The target was the uncharacterized protein YmfJ from Bacillus subtilis.

Target sequence: MSVLENWDSWKNFLGDRLNYAQDKGMSQDTITDLATEIGSYLANEVESKNEQEKVLADLWSVASKDEQHAIANMMVKLVENNSTH

Starting nanobody, numbered sequentially along the chain: QWQLVESGGGLVQAGGSLRLSCTASGFTETIMMIGWYRQTAGNEREWVAFISKSDTITYADSVKGRFTISRDNAKNTVYLQMNSLKPEDTAVYYCAAIAVNDEGLNFYWGQGTPVTVSS

In silico complex, binder last:
Amino acid sequence: MSVLENWDSWKNFLGDRLNYAQDKGMSQDTITDLATEIGSYLANEVESKNEQEKVLADLWSVASKDEQHAIANMMVKLVENNSTH
Amino acid sequence: QWQLVESGGGLVQAGGSLRLSCTASGFTETIMMIGWYRQTAGNEREWVAFISKSDTITYADSVKGRFTISRDNAKNTVYLQMNSLKPEDTAVYYCAAIAVNDEGLNFYWGQGTPVTVSS
Repeated sequence: MSVLENWDSWKNFLGDRLNYAQDKGMSQDTITDLATEIGSYLANEVESKNEQEKVLADLWSVASKDEQHAIANMMVKLVENNSTH
Repeated sequence: QWQLVESGGGLVQAGGSLRLSCTASGFTETIMMIGWYRQTAGNEREWVAFISKSDTITYADSVKGRFTISRDNAKNTVYLQMNSLKPEDTAVYYCAAIAVNDEGLNFYWGQGTPVTVSS
């Protein structure tokens, strides 16, 4: 089953993957850049599987580069709060 | 089968330069970032530099101003130009890629190319 099927599974997966990147010593700026690339991939290459992903993809499609980066940064902050203690 | 193949390592005197290459092939996933880590004996791998699919570049503070990452998309090759080398830069340098597909996001590692900087 794809991690994209529901919003909570996707957030937990992204949080785990970004924590792994942090454990490998990537700077916060690099992690945000990675999240921006993931966002562009999901918006352009992957069908949204839930309403939350649809909203996020719609916002991404009208966002400027700076706004996409801001969305990605907010997603990083959001999934940090969902990571394990 | 995917491959990350490094080359360009060797022995150089302090203050010298080397250029490392990493050629990526055989990936069915989309590479989001590709770049370099390094490892000294007895320590964990240290992040050095990444270049993203959109050409955004980041460097570790310890190498800023001395190392330059670049990419040749026609050759699927990323380069690390290392200038003003110090003995502290002595390490095995690993190409690393972060790639995505519908099953997840994965980190991939090359076999490494040794760099020795002598004083």

All structures and outcomes described here were computed, and none was measured in an experiment.

The first variant combined the binder mutations T58N, V100I and D102P. T58 in CDR2 had hydrogen-bonded to target T30, while in CDR3, V100 had rested against target Y41 and D102 had grazed target S2 and Y41. The result was a predicted gain, and all three mutations were carried forward. N58 still touched target T30 but hydrogen-bonded to target D33, I100 added target I38, and P102 made only glancing contacts. The longer side chains at 58 and 100 may have fitted better, though no single mutation could be credited.

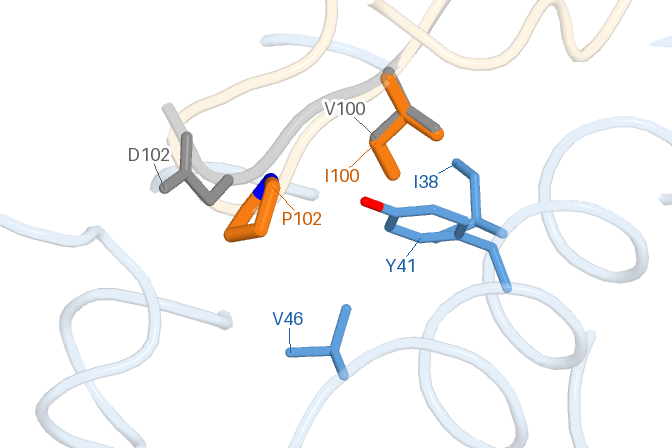
D102P and V100I near target I38, Y41 and V46, with old side chains in gray, new ones in orange and target residues in blue. Throughout, dashed lines are the polar contacts of just the one model drawn; some don't hold up in repeat predictions, and the text doesn't count them.

S52N and K53H altered CDR2, where S52 had hydrogen-bonded to target E37 and K53 had brushed the same residue. This variant underperformed the best design so far in silico. Both new residues hydrogen-bonded to target E37, and N52 also to target D33, but binder S54 lost its bonds to target E37. The new bonds seemingly displaced a better arrangement around that carboxylate.

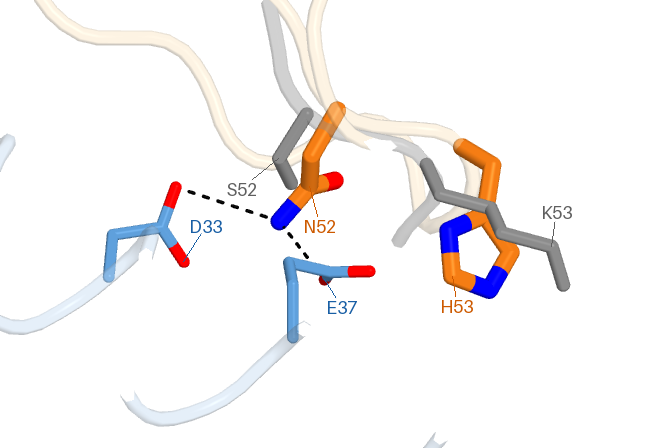
S52N and K53H beside target D33 and E37.

Next came M32F in CDR1 and F50Y in CDR2. M32 had lain against target L34, E37, I38 and Y41, and F50 against target M26 and T30. The predicted loss was large. The complex could not be modelled reliably, so no contacts explained it. A rigid ring at 32 or an added hydroxyl at 50 might have crowded the interface.

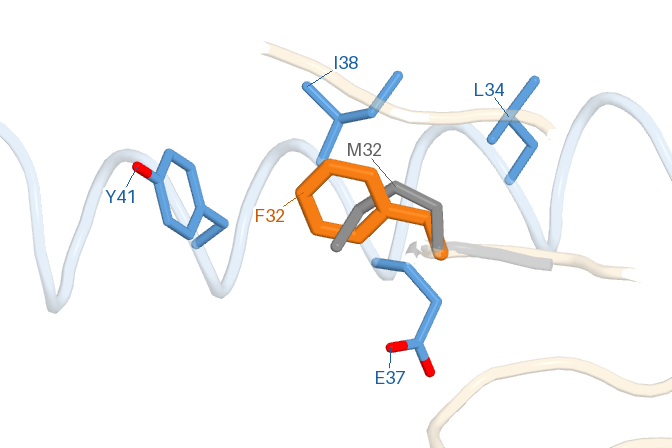
M32F with target L34, E37, I38 and Y41.

M33Y replaced a CDR1 methionine that had touched T30, D33 and L34 on a target helix. Predicted affinity was much lower. Y33 hydrogen-bonded to the backbone of target L34 and traded target T30 for E37. In the framework, binder Y37 lost its bond to target K24, and binder W47 left target S27 and T30, suggesting that the ring had shifted the whole nanobody.

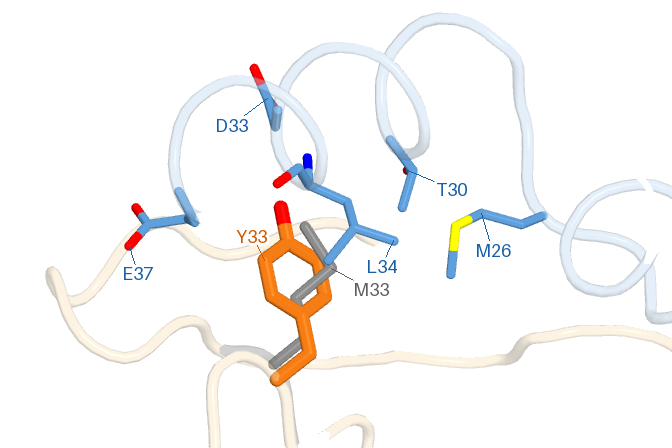
M33Y among target M26, T30, D33, L34 and E37.

S52H changed only the serine that hydrogen-bonded to target E37. It was predicted to be severely damaging. H52 lay against target D33, L34 and E37 without that bond, and binder M33 moved from target T30 and D33 to M26. This position probably suited a small hydrogen-bond donor.

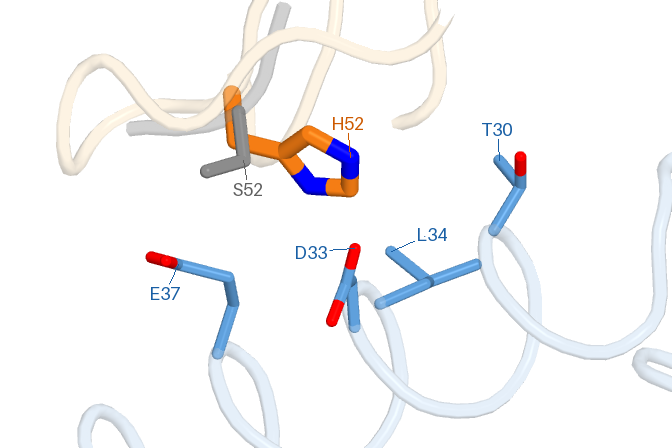
S52H near target T30, D33, L34 and E37.

T30I and M32L followed in CDR1, where binder T30 had touched target Y41 and M32 had spanned target L34, E37, I38 and Y41. The pair gave a slight predicted gain and was kept. I30 stayed on target Y41, while L32 retained target L34, E37 and I38. Leucine, less flexible than methionine, may have settled more readily on this largely nonpolar patch, but the contacts showed no clear cause.

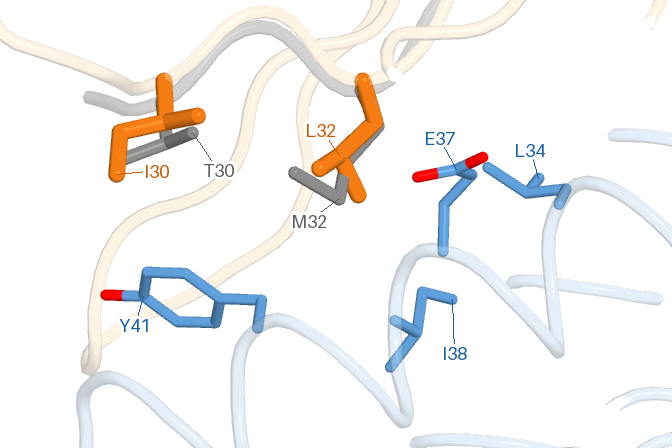
M32L and T30I along target L34, E37, I38 and Y41.

S54G and D55G removed two CDR2 side chains. S54 had hydrogen-bonded to target E37 through both hydroxyl and backbone, whereas D55 had no consistent partner. Predicted affinity was lower than for the best design so far. G54 kept only the backbone bond, and despite new contacts elsewhere, target K24 lost its bond to binder Y37 and its contact with binder W109. The missing hydroxyl or a looser loop may have contributed.

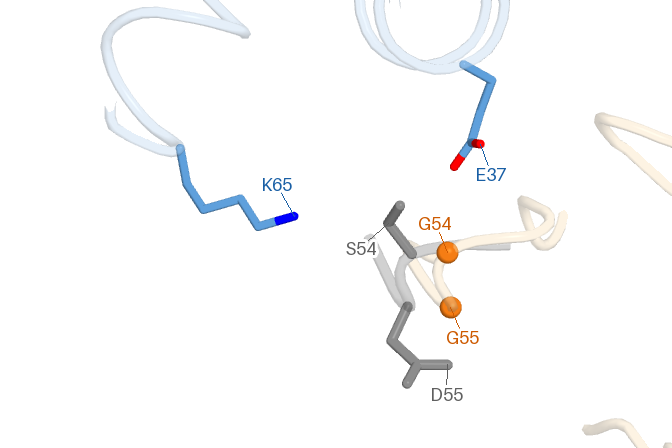
S54G and D55G with target E37 and K65.

I30T restored threonine where isoleucine had rested on target Y41. The reversion was predicted to be neutral, and I30 was retained. Threonine touched the same ring, which suggested that the earlier CDR1 gain owed more to M32L.

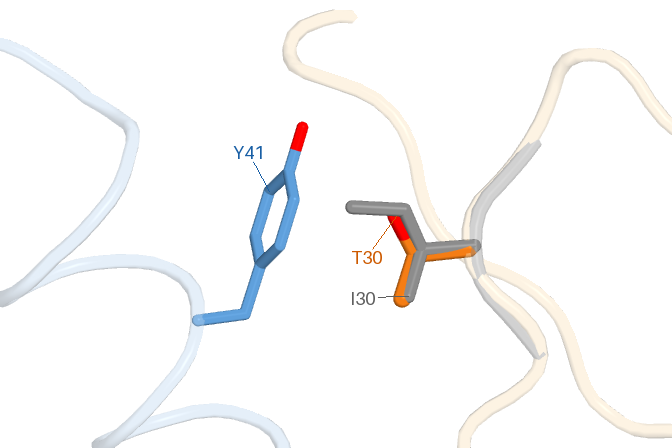
I30T next to target Y41.

M33H was paired with L105P. M33 had contacted target T30, D33 and L34, while L105 in CDR3 had touched target R17 and I38, with a backbone hydrogen bond to R17. The variant underperformed by a wide margin in silico. H33 lost target T30, whereas P105 kept the leucine's contacts and added target F13. A ring at 33 was again a plausible cause, although proline could also have strained CDR3.

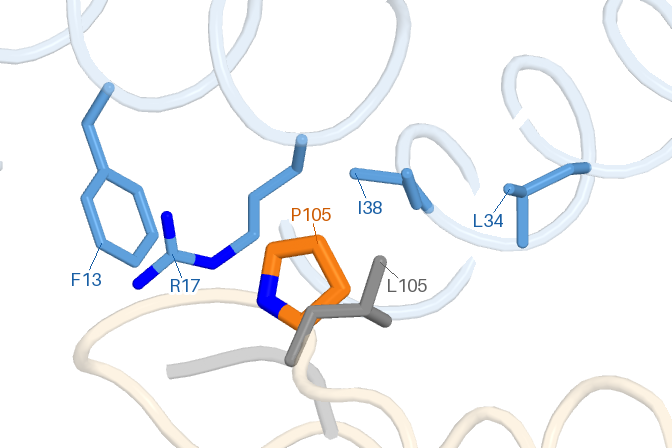
L105P among target F13, R17, L34 and I38.

Another variant carried T56N, N58Q and I100Y. T56 had skimmed target D33 and E37, N58 had touched target T30 and bonded to D33, and I100 had lain on target I38 and Y41. Together they produced a predicted loss. N56 contacted target D33, Q58 kept its bond and reached target D29, and Y100 exchanged target I38 for L42. Poorer nonpolar packing at 100 was one possible reason, but the mutations were not separated.

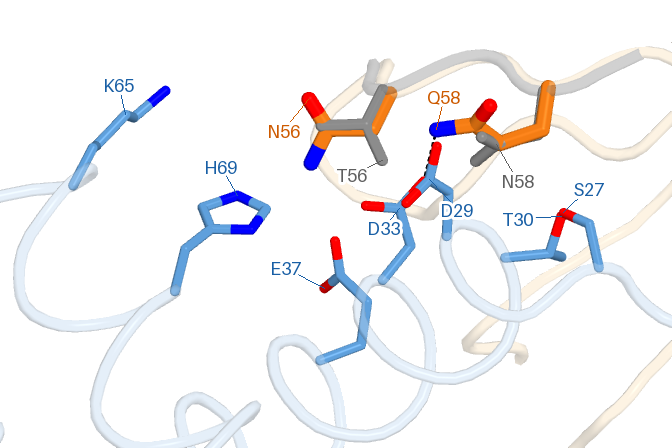
N58Q and T56N near target D29, T30, D33 and E37.

M33F and S52K replaced the methionine on target T30, D33 and L34 and the serine bonded to target E37. The combination was predicted to be damaging. F33 added target M26 and E37, and K52 formed a salt bridge with target D33 but lacked the hydrogen bond to E37. Binder L32 lost target L34 and binder Y37 lost target K24, so the added bulk probably disturbed the fit elsewhere.

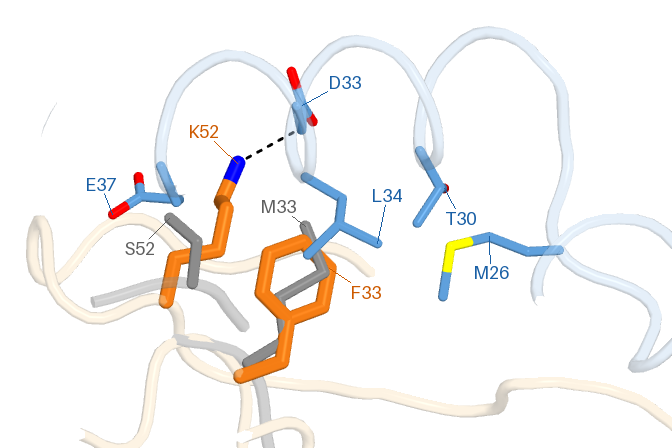
M33F and S52K with target M26, T30, D33, L34 and E37.

I30T, S54G and D55G were then combined. I30 had touched target Y41, S54 had bonded to target E37, and D55 had lacked a lasting contact. The set was predicted to be tolerated, with no real change, and was not adopted. G54 again kept only its backbone bond, but the framework contacts with target K24 survived. The earlier loss with these glycines may therefore have reflected those contacts more than the hydroxyl.

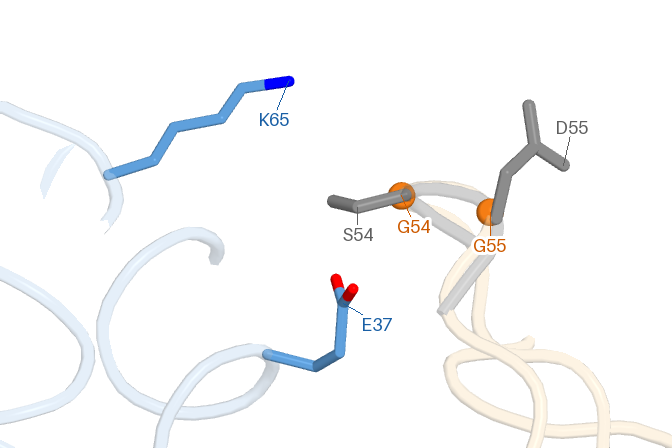
S54G and D55G in this variant, beside target E37 and K65.

F107W enlarged a CDR3 ring that had sat against target Y20, A21 and M26. It slightly outperformed the best design so far in silico and was carried forward. W107 had the same partners, while binder L105 lost target I38. The broader indole may have covered the patch more fully, though no new contact confirmed this.

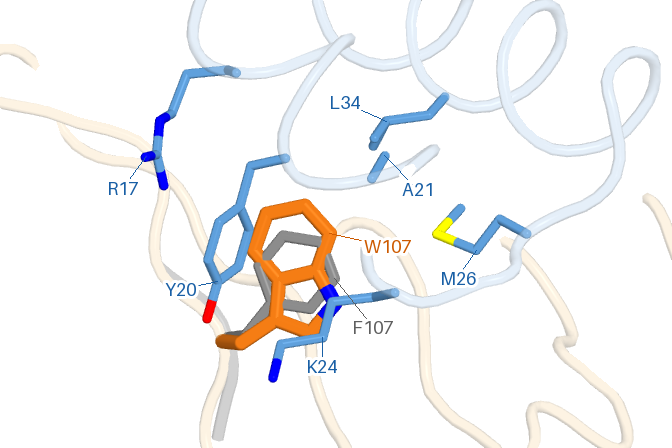
F107W near target Y20, A21, K24 and M26.

T56R and N58H returned to CDR2, where T56 had grazed target D33, and N58 had bonded to it and touched target T30. Predicted affinity was essentially unchanged, and neither mutation was kept. R56 formed salt bridges with target D33 and E37, and H58 hydrogen-bonded to target T30 and D33. Repulsion between R56 and nearby target K65, or the cost of stripping water from charged groups, may have cancelled the benefit.

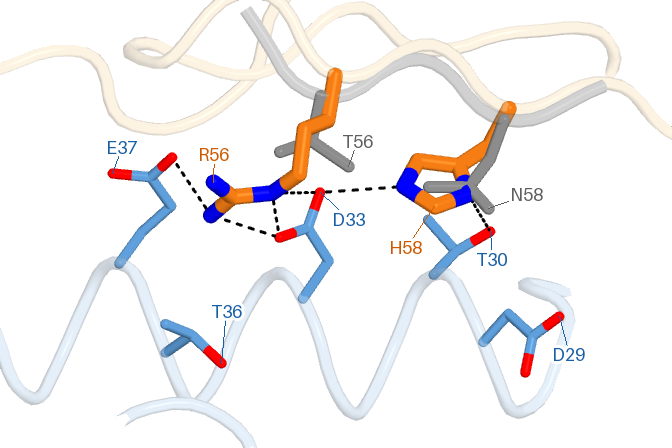
N58H and T56R along target D29, T30, D33, T36 and E37.

The best design overall carried T30I, M32L, T58N, V100I, D102P and F107W. It showed a large predicted gain over the start, and its interface was modelled with confidence.

Final sequence: QWQLVESGGGLVQAGGSLRLSCTASGFTEIILMIGWYRQTAGNEREWVAFISKSDTINYADSVKGRFTISRDNAKNTVYLQMNSLKPEDTAVYYCAAIAINPEGLNWYWGQGTPVTVSS

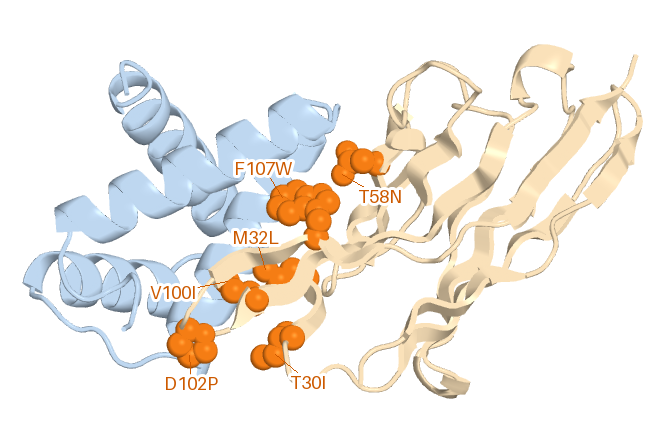
The whole final complex, with the target in pale blue, the binder in pale orange and side chains that differ from the start as orange spheres.

Overall, the predictions favored aliphatic side chains at binder positions 32, 33 and 100, against the target helix bearing L34, I38 and Y41, and a large aromatic at 107 over target Y20, A21 and M26. For target E37 and D33 they favored compact hydrogen-bond donors, above all serine at 52, with asparagine serving at 58. Binder Y37, W47, F50, I98 and L105 completed the modelled interface, while position 30 accepted threonine or isoleucine. The predictions disfavored variants with rings at 33, larger residues at 52, or M32F together with F50Y. Extra hydrogen bonds and salt bridges brought no dependable predicted gain, and every variant that broke the bond from binder Y37 to target K24 underperformed in silico.